Substitutions in a Minibinder for a Restriction Endonuclease

The target was a restriction endonuclease: MNEIENNEDIKKRNNYERIIGEILGAFSKLEFHIIVESTIHKKIIPINKEDEKDKLLLDDIYTIVNTLATQYNRTPITFDLYKSLLKPPKPKSFRSNEVGIFADKIIPSFFDKNRNIVKIITSFERLSLNGYPDEKITDKYGRVTYLEVKTTTRRDVGSPRDFFFSPLTNSKRKIENDGHHLLLCFDTYEQKEKEFIITGWCLIDLFDIKVSMKPEFNTNNLELYKKENILLEVNLINKK

The starting binder was: MKEIKRRIEDLAELVEYYIPNFKYYEKLYSDKYKAAGKKEDLIKAQQSSANLKKALKALKILRAALAEMNS

Predicted complex (target, then binder):
Amino acid sequence: MNEIENNEDIKKRNNYERIIGEILGAFSKLEFHIIVESTIHKKIIPINKEDEKDKLLLDDIYTIVNTLATQYNRTPITFDLYKSLLKPPKPKSFRSNEVGIFADKIIPSFFDKNRNIVKIITSFERLSLNGYPDEKITDKYGRVTYLEVKTTTRRDVGSPRDFFFSPLTNSKRKIENDGHHLLLCFDTYEQKEKEFIITGWCLIDLFDIKVSMKPEFNTNNLELYKKENILLEVNLINKK
Amino acid sequence: MKEIKRRIEDLAELVEYYIPNFKYYEKLYSDKYKAAGKKEDLIKAQQSSANLKKALKALKILRAALAEMNS
Repeated sequence: MNEIENNEDIKKRNNYERIIGEILGAFSKLEFHIIVESTIHKKIIPINKEDEKDKLLLDDIYTIVNTLATQYNRTPITFDLYKSLLKPPKPKSFRSNEVGIFADKIIPSFFDKNRNIVKIITSFERLSLNGYPDEKITDKYGRVTYLEVKTTTRRDVGSPRDFFFSPLTNSKRKIENDGHHLLLCFDTYEQKEKEFIITGWCLIDLFDIKVSMKPEFNTNNLELYKKENILLEVNLINKK
Repeated sequence: MKEIKRRIEDLAELVEYYIPNFKYYEKLYSDKYKAAGKKEDLIKAQQSSANLKKALKALKILRAALAEMNS
């Protein structure tokens, strides 16, 4: 049965809350790999830009992503197009985050239809459980790469903007291998109501990204777009 | 109080998993620094060492709190 707390019990509770807060604060800016490896018990492998297999992987990702990004720089992503990818009931809204859902769905499908454009990637599949990560890439060397897909409208403007990763509740069930962990971020612009174009994209190695330890793992655009973590970056705004 | 005990147990388990990771990266970056002399590797090794000390201290505090709750 419920007990009424006295003043001594309240003091003990407050002290334990203080201890929890102090310890969480002491680890408030850890690298992504420390937090995630400690949670999922699989090693995160950073991209080595001087490794030939990693160079080939990045070339293949570039080919897939840039072909799609160039297509949707020139031809807008419309609400009707987004709805055409979904089973009924059809969505009623189309905002920037729905463009991310669109991108997440079309990349594996594009790969399946165009396998001849890549050198080493053998599979590119969408992971079905909610939460981090969105997709799993496998290459001919048996290496696994996990890919998260996000969109943003203004990565370089004003105050830091938060990026939220889903809770890691399902991630232990989704992440079965050691591997690379990458973030693909599309820059988008709503050129008219419910019509978006891709104005650029960036591929980021999550290994060294500093994150905040909360019920969710969060970072911000200032940390996310540090040059040392960017593997690829393409701006399509001024392309002629 | 039952809820707060669970939170401390969960945090202790997480910190227990941090410790071998901090040890691993301290050695990894120390070995890289010895091999190539890059300042960034030394900084990362020192950060891992400092985080290891914090984790060991944190675990001691959390275990003491759990022992108090169980007495």

All structures and binding changes were predicted by computation, not measured in the laboratory.

1. The starting binder served as the first template for I4L+Y17Q+Y25R, all in helix 1. Binder Ile4 had touched target Arg13, Tyr16 and Glu17, and Tyr17 had touched Ser38 and His41. Binder Tyr25 lay against target His33, Ile34 and Phe207 and hydrogen-bonded to Glu37. The variant was predicted to bind less strongly. Leu4 lost Tyr16, Gln17 only grazed Ser38, and Arg25 hydrogen-bonded to His33 but lost Glu37 and Phe207. Any of these losses could have contributed.

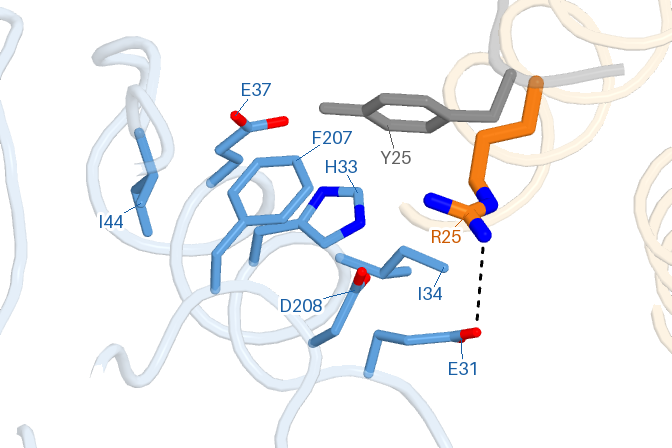
Y25R near target His33, Ile34, Glu37 and Phe207, with the old side chain gray, the new one orange and target residues blue. Dashes in these pictures mark polar contacts in a single prediction; only those that persist from model to model count as bonds in the text.

2. L11M+Y25R combined the same arginine with a change at binder Leu11, which had rested on target Ile20 and Ile23. When it was modeled, the complex was greatly destabilized. Met11 shifted from Ile20 to Leu24, and Arg25 again missed Glu37 and Phe207. Arginine may substitute poorly for a ring that both packs and hydrogen-bonds, although it was never tested alone.

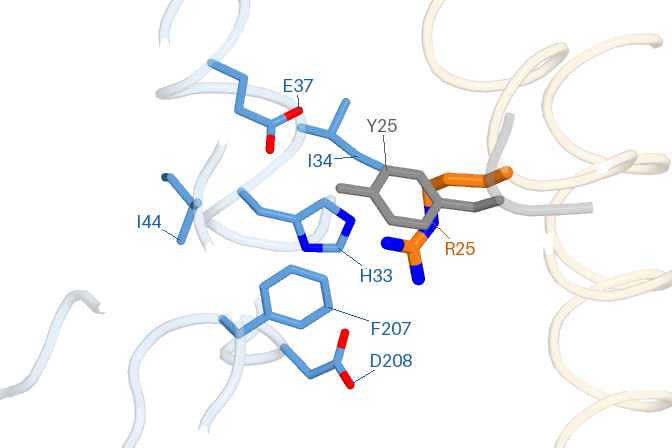
Y25R near target His33, Ile34, Glu37 and Phe207.

3. Y17V+A65F replaced binder Tyr17, beside target Ser38 and His41, and Ala65, which met target Tyr16 from helix 2. The binder was predicted to grip more loosely than the template. Val17 kept only Ser38, Phe65 added Ile19, and binder Tyr18 lost target Phe27. The bulky phenylalanine may have altered how the helices sat.

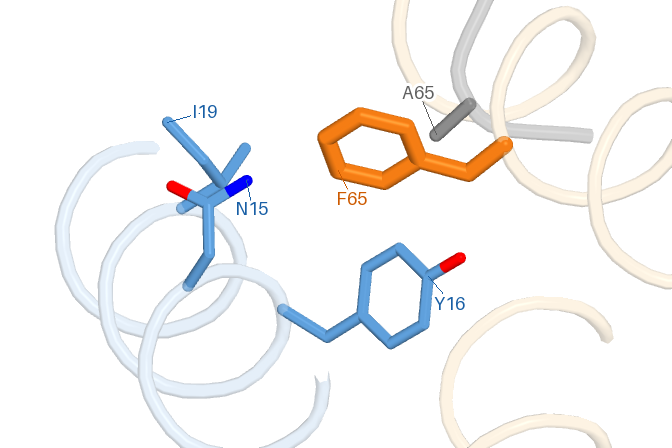
A65F beside target Tyr16 and Ile19.

4. Y17I+A55I changed Tyr17 again, along with Ala55, a helix 2 residue touching target Phe27. Predicted affinity was neither raised nor lowered appreciably. Ile17 touched Ser38, and Ile55 stayed on Phe27. Binder Tyr18 lost target Phe27 and Leu30, while Asn21 traded its hydrogen bond to Ser38 for bonds to Glu37 and the Ile34 backbone. Gains and losses may have balanced.

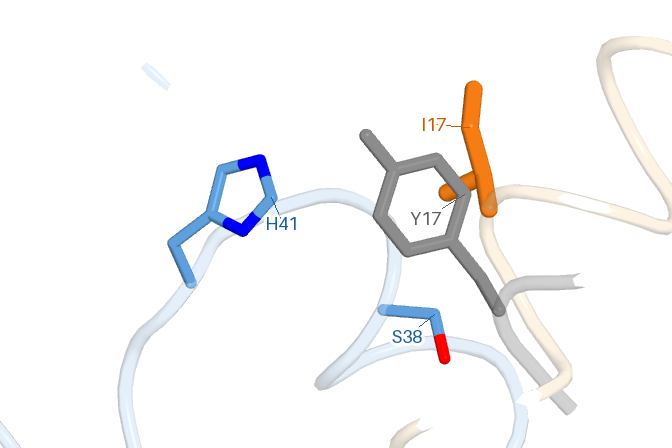
Y17I beside target Ser38 and His41.

5. Y17N+E40I paired another replacement of Tyr17 with one at Glu40, a helix 2 residue without steady target contact. Predicted affinity turned out higher, and this design became the template. Asn17 hydrogen-bonded through its backbone to target Ser38, binder Leu11 gained target Leu24, and Ile40 stayed clear of the target. The new bond was a plausible cause, but an indirect effect of Ile40 could not be excluded.

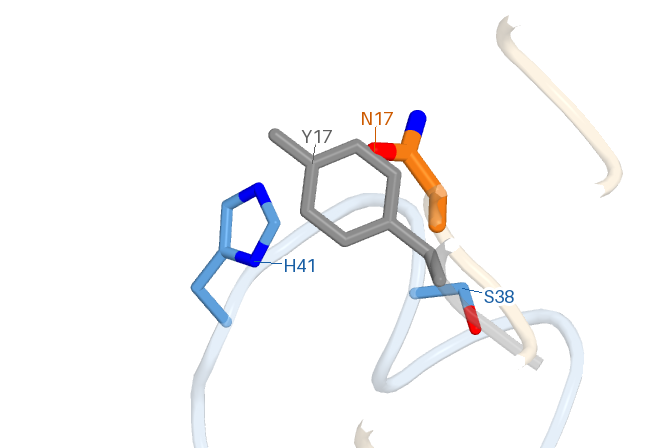
Y17N beside target Ser38 and His41.

6. In the template for Y18F+Y29K+A58E, binder Tyr18 lay against target Phe27, Leu30, Ile34 and Ser38, Tyr29 brushed Phe207, and Ala58 touched Ile23. The variant was predicted to bind less tightly. Phe18 added Ile35 and Met213, Lys29 made no lasting contact, and binder Asn21 lost its bond to Ser38. Glu58 lay against Ile23 and Phe27, where the cost of shielding a charge from water may have outweighed the extra packing.

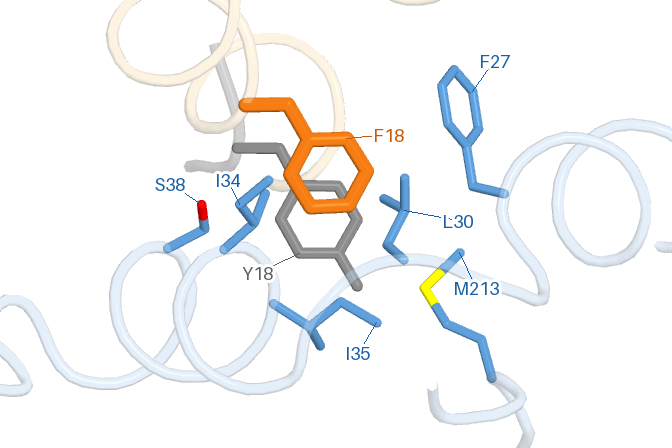
Y18F among target Phe27, Leu30, Ile34, Ile35, Ser38 and Met213.

7. I8L+A65D+M69I altered three binder residues around target Tyr16: Ile8 in helix 1, which also touched Ile20, and Ala65 and Met69 in helix 2. The variant was expected to bind about as strongly as the template. All three replacements kept the same partners. Leucine and isoleucine preserved nonpolar character, and Asp65 was perhaps exposed enough to keep its charge hydrated.

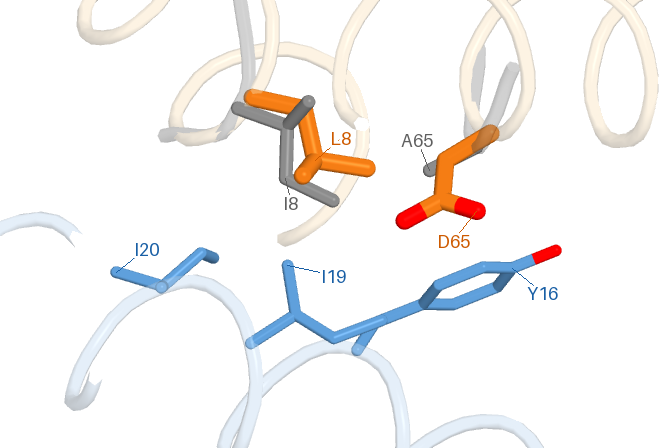
I8L and A65D near target Tyr16, Ile19 and Ile20.

8. I8Y+Y24D changed two helix 1 residues: Ile8, on target Tyr16 and Ile20, and Tyr24, on target Lys43. When it was modeled, the complex was greatly destabilized. No reliable binding arrangement emerged, so new contacts could not be assigned. Tyrosine may have been too large for a site that accepted leucine, though Asp24 could also have been responsible.

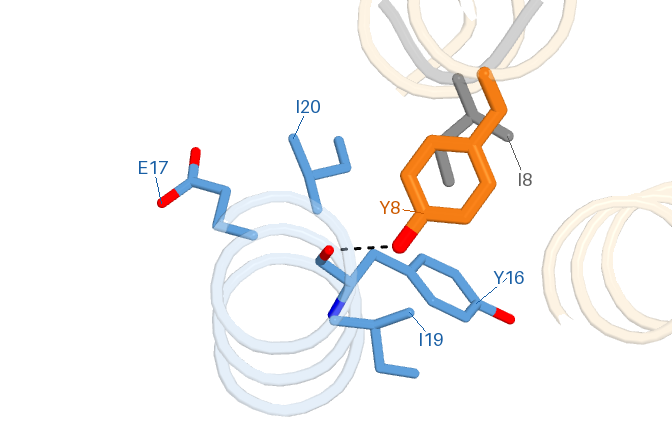
I8Y near target Tyr16, Glu17, Ile19 and Ile20.

9. L11M+Y24E replaced binder Leu11, now on target Ile20, Ile23 and Leu24, and Tyr24, on target Lys43. The predicted grip was far looser than the template's. Met11 kept all three partners and Glu24 formed a salt bridge with Lys43, although binder Tyr18 lost target Phe27. These contacts hardly explained so large a drop. Both designs containing Met11 fared very poorly, as did both with an acid at 24, casting suspicion on each.

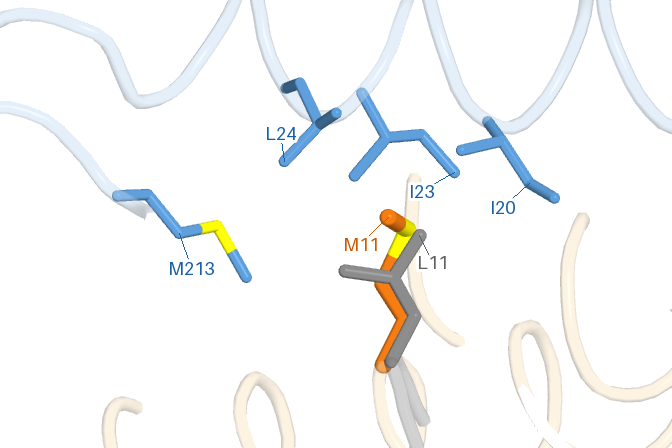
L11M beside target Ile20, Ile23, Leu24 and Met213.

10. E16K+Q47R+S48N changed binder Glu16 in helix 1 and Ser48 in helix 2, neither in steady contact, and Gln47, which grazed target Glu31. Predicted affinity was raised, and this design became the template. Arg47 formed a salt bridge with Glu31 and hydrogen-bonded to the target Lys29 backbone, despite the nearby positive charge of Lys210. Asn48 brushed Ile34, Lys16 remained free, and binder Val15 gained target Phe27. Arginine's long reach and multiple hydrogen-bond donors probably suited this loop, though its contribution was not isolated.

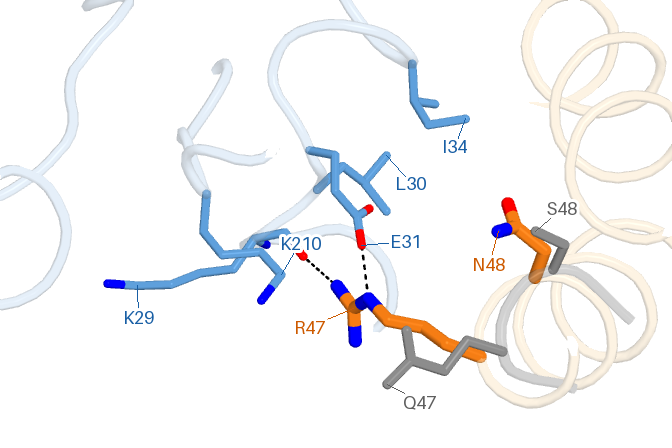
Q47R and S48N near target Lys29, Glu31, Ile34 and Lys210.

11. K57A+A58S+A64E changed three helix 2 residues, of which only Ala58 had a steady target partner, Ile23. Predicted affinity turned out essentially unchanged, and the template was kept. Ser58 still touched Ile23, and the other two stayed out of contact. Small, uncharged serine apparently fitted here more easily than the glutamate of design 6.

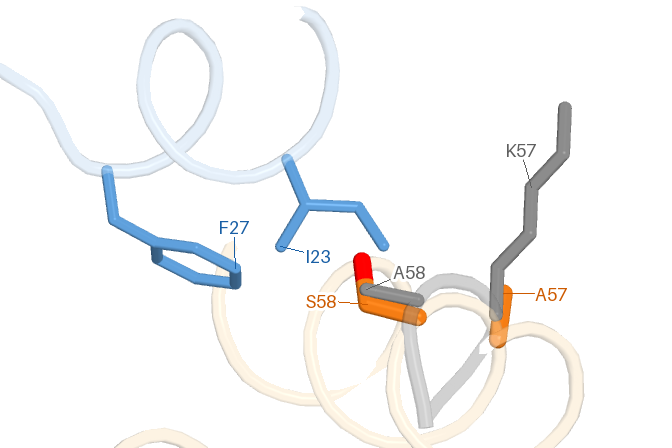
A58S and K57A near target Ile23 and Phe27.

12. S30T+R63N replaced one residue in each binder helix, neither in steady contact with the target. The variant was predicted to bind about as tightly as the template. Neither new side chain engaged the target, which probably explained the indifference.

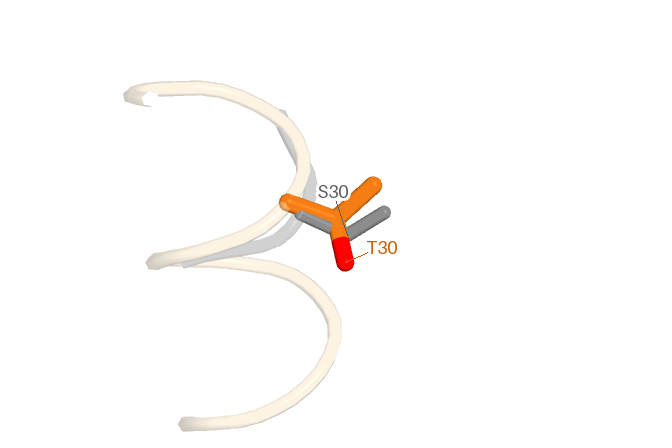
S30T, with no target residue close enough to be drawn.

13. L11Y+K44Q+E68K removed binder Leu11 from target Ile20, Ile23 and Leu24. In helix 2, it replaced Lys44, salt-bridged to target Asp208, and Glu68, hydrogen-bonded to Tyr16. The variant was predicted to bind less strongly. Tyr11 exchanged Ile23 for Met213, Gln44 only skimmed Glu31, and Lys68 only skimmed Tyr16. Losing two polar links while disturbing the nonpolar packing offered a likely explanation.

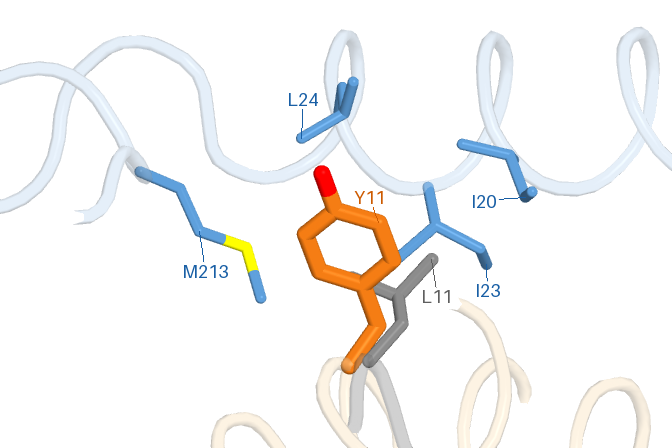
L11Y beside target Ile20, Ile23, Leu24 and Met213.

14. R7S+I8Q+L11K replaced three helix 1 residues that all touched target Ile20, with Ile8 also covering Tyr16 and Leu11 covering Ile23 and Leu24. When it was modeled, the complex was severely destabilized. No trustworthy binding arrangement was found. Polar and charged side chains presumably could not pay for displacing water against this nonpolar surface.

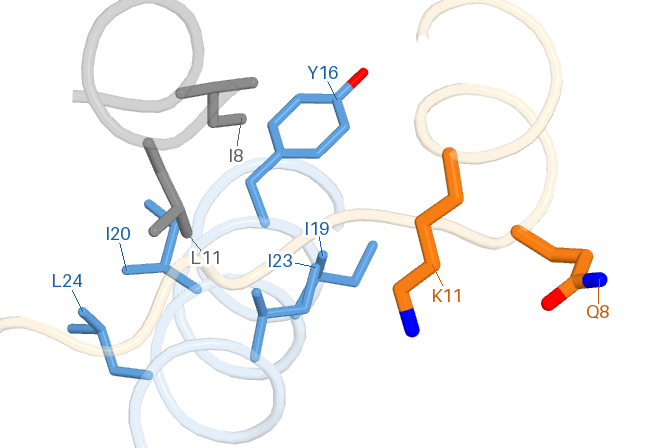
L11K and I8Q, laid onto the template's pose, near target Tyr16, Ile20, Ile23 and Leu24.

15. I4K+R7G+K44H changed binder Ile4, on target Arg13, Tyr16 and Glu17; Arg7, on Ile20; and Lys44, paired with Asp208. The binder was predicted to grip more loosely than the template. Lys4 gained a salt bridge to Glu17 but lost Tyr16, while Gly7 and His44 scarcely reached their partners. Glycine may also have weakened the helix, and mostly neutral histidine was probably a poor partner for aspartate.

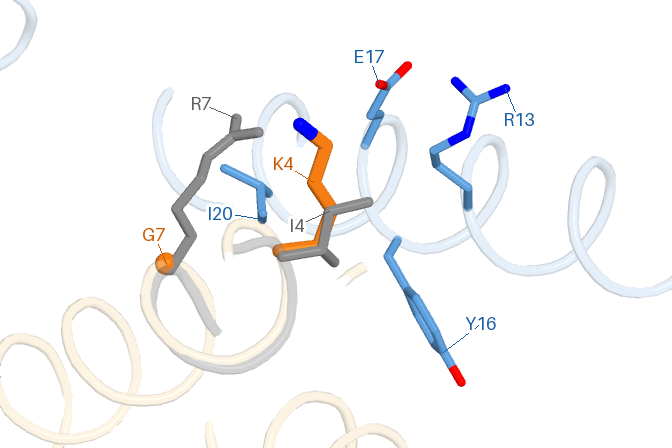
I4K and R7G near target Arg13, Tyr16, Glu17 and Ile20.

Design 10 was the best overall, carrying Y17N+E40I and E16K+Q47R+S48N, and was predicted to bind far more strongly than the starting binder. Its sequence was: MKEIKRRIEDLAELVKNYIPNFKYYEKLYSDKYKAAGKKIDLIKAQRNSANLKKALKALKILRAALAEMNS

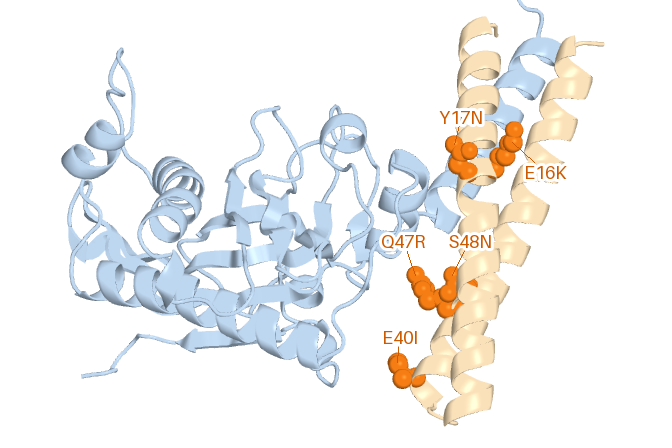
The final complex, with the target pale blue, the binder pale orange and side chains that differ from the start as orange spheres.

The predictions favored nonpolar cover for target Tyr16, Ile20, Ile23 and Leu24, supplied by binder Ile4, isoleucine or leucine at 8, and Leu11, with a small, uncharged residue at 58. Binder Tyr18, Phe22 and Tyr25 provided aromatic packing across target Phe27, Leu30, Ile34 and Phe207, and Tyr24 rested on Lys43. Around these patches, the favored binder made polar links from Asn17 and Asn21 to target Ser38, Tyr25 to Glu37, Lys44 to Asp208, Arg47 to Glu31 and the Lys29 backbone, and Glu68 to Tyr16.

Because substitutions were always combined, individual roles remained inferences. The predictions nevertheless favored keeping Leu11 and Lys44, and avoiding bulky or polar residues at binder position 8, acids at 24 and 58, and arginine at 25. A new salt bridge did not rescue designs that gave up packing elsewhere.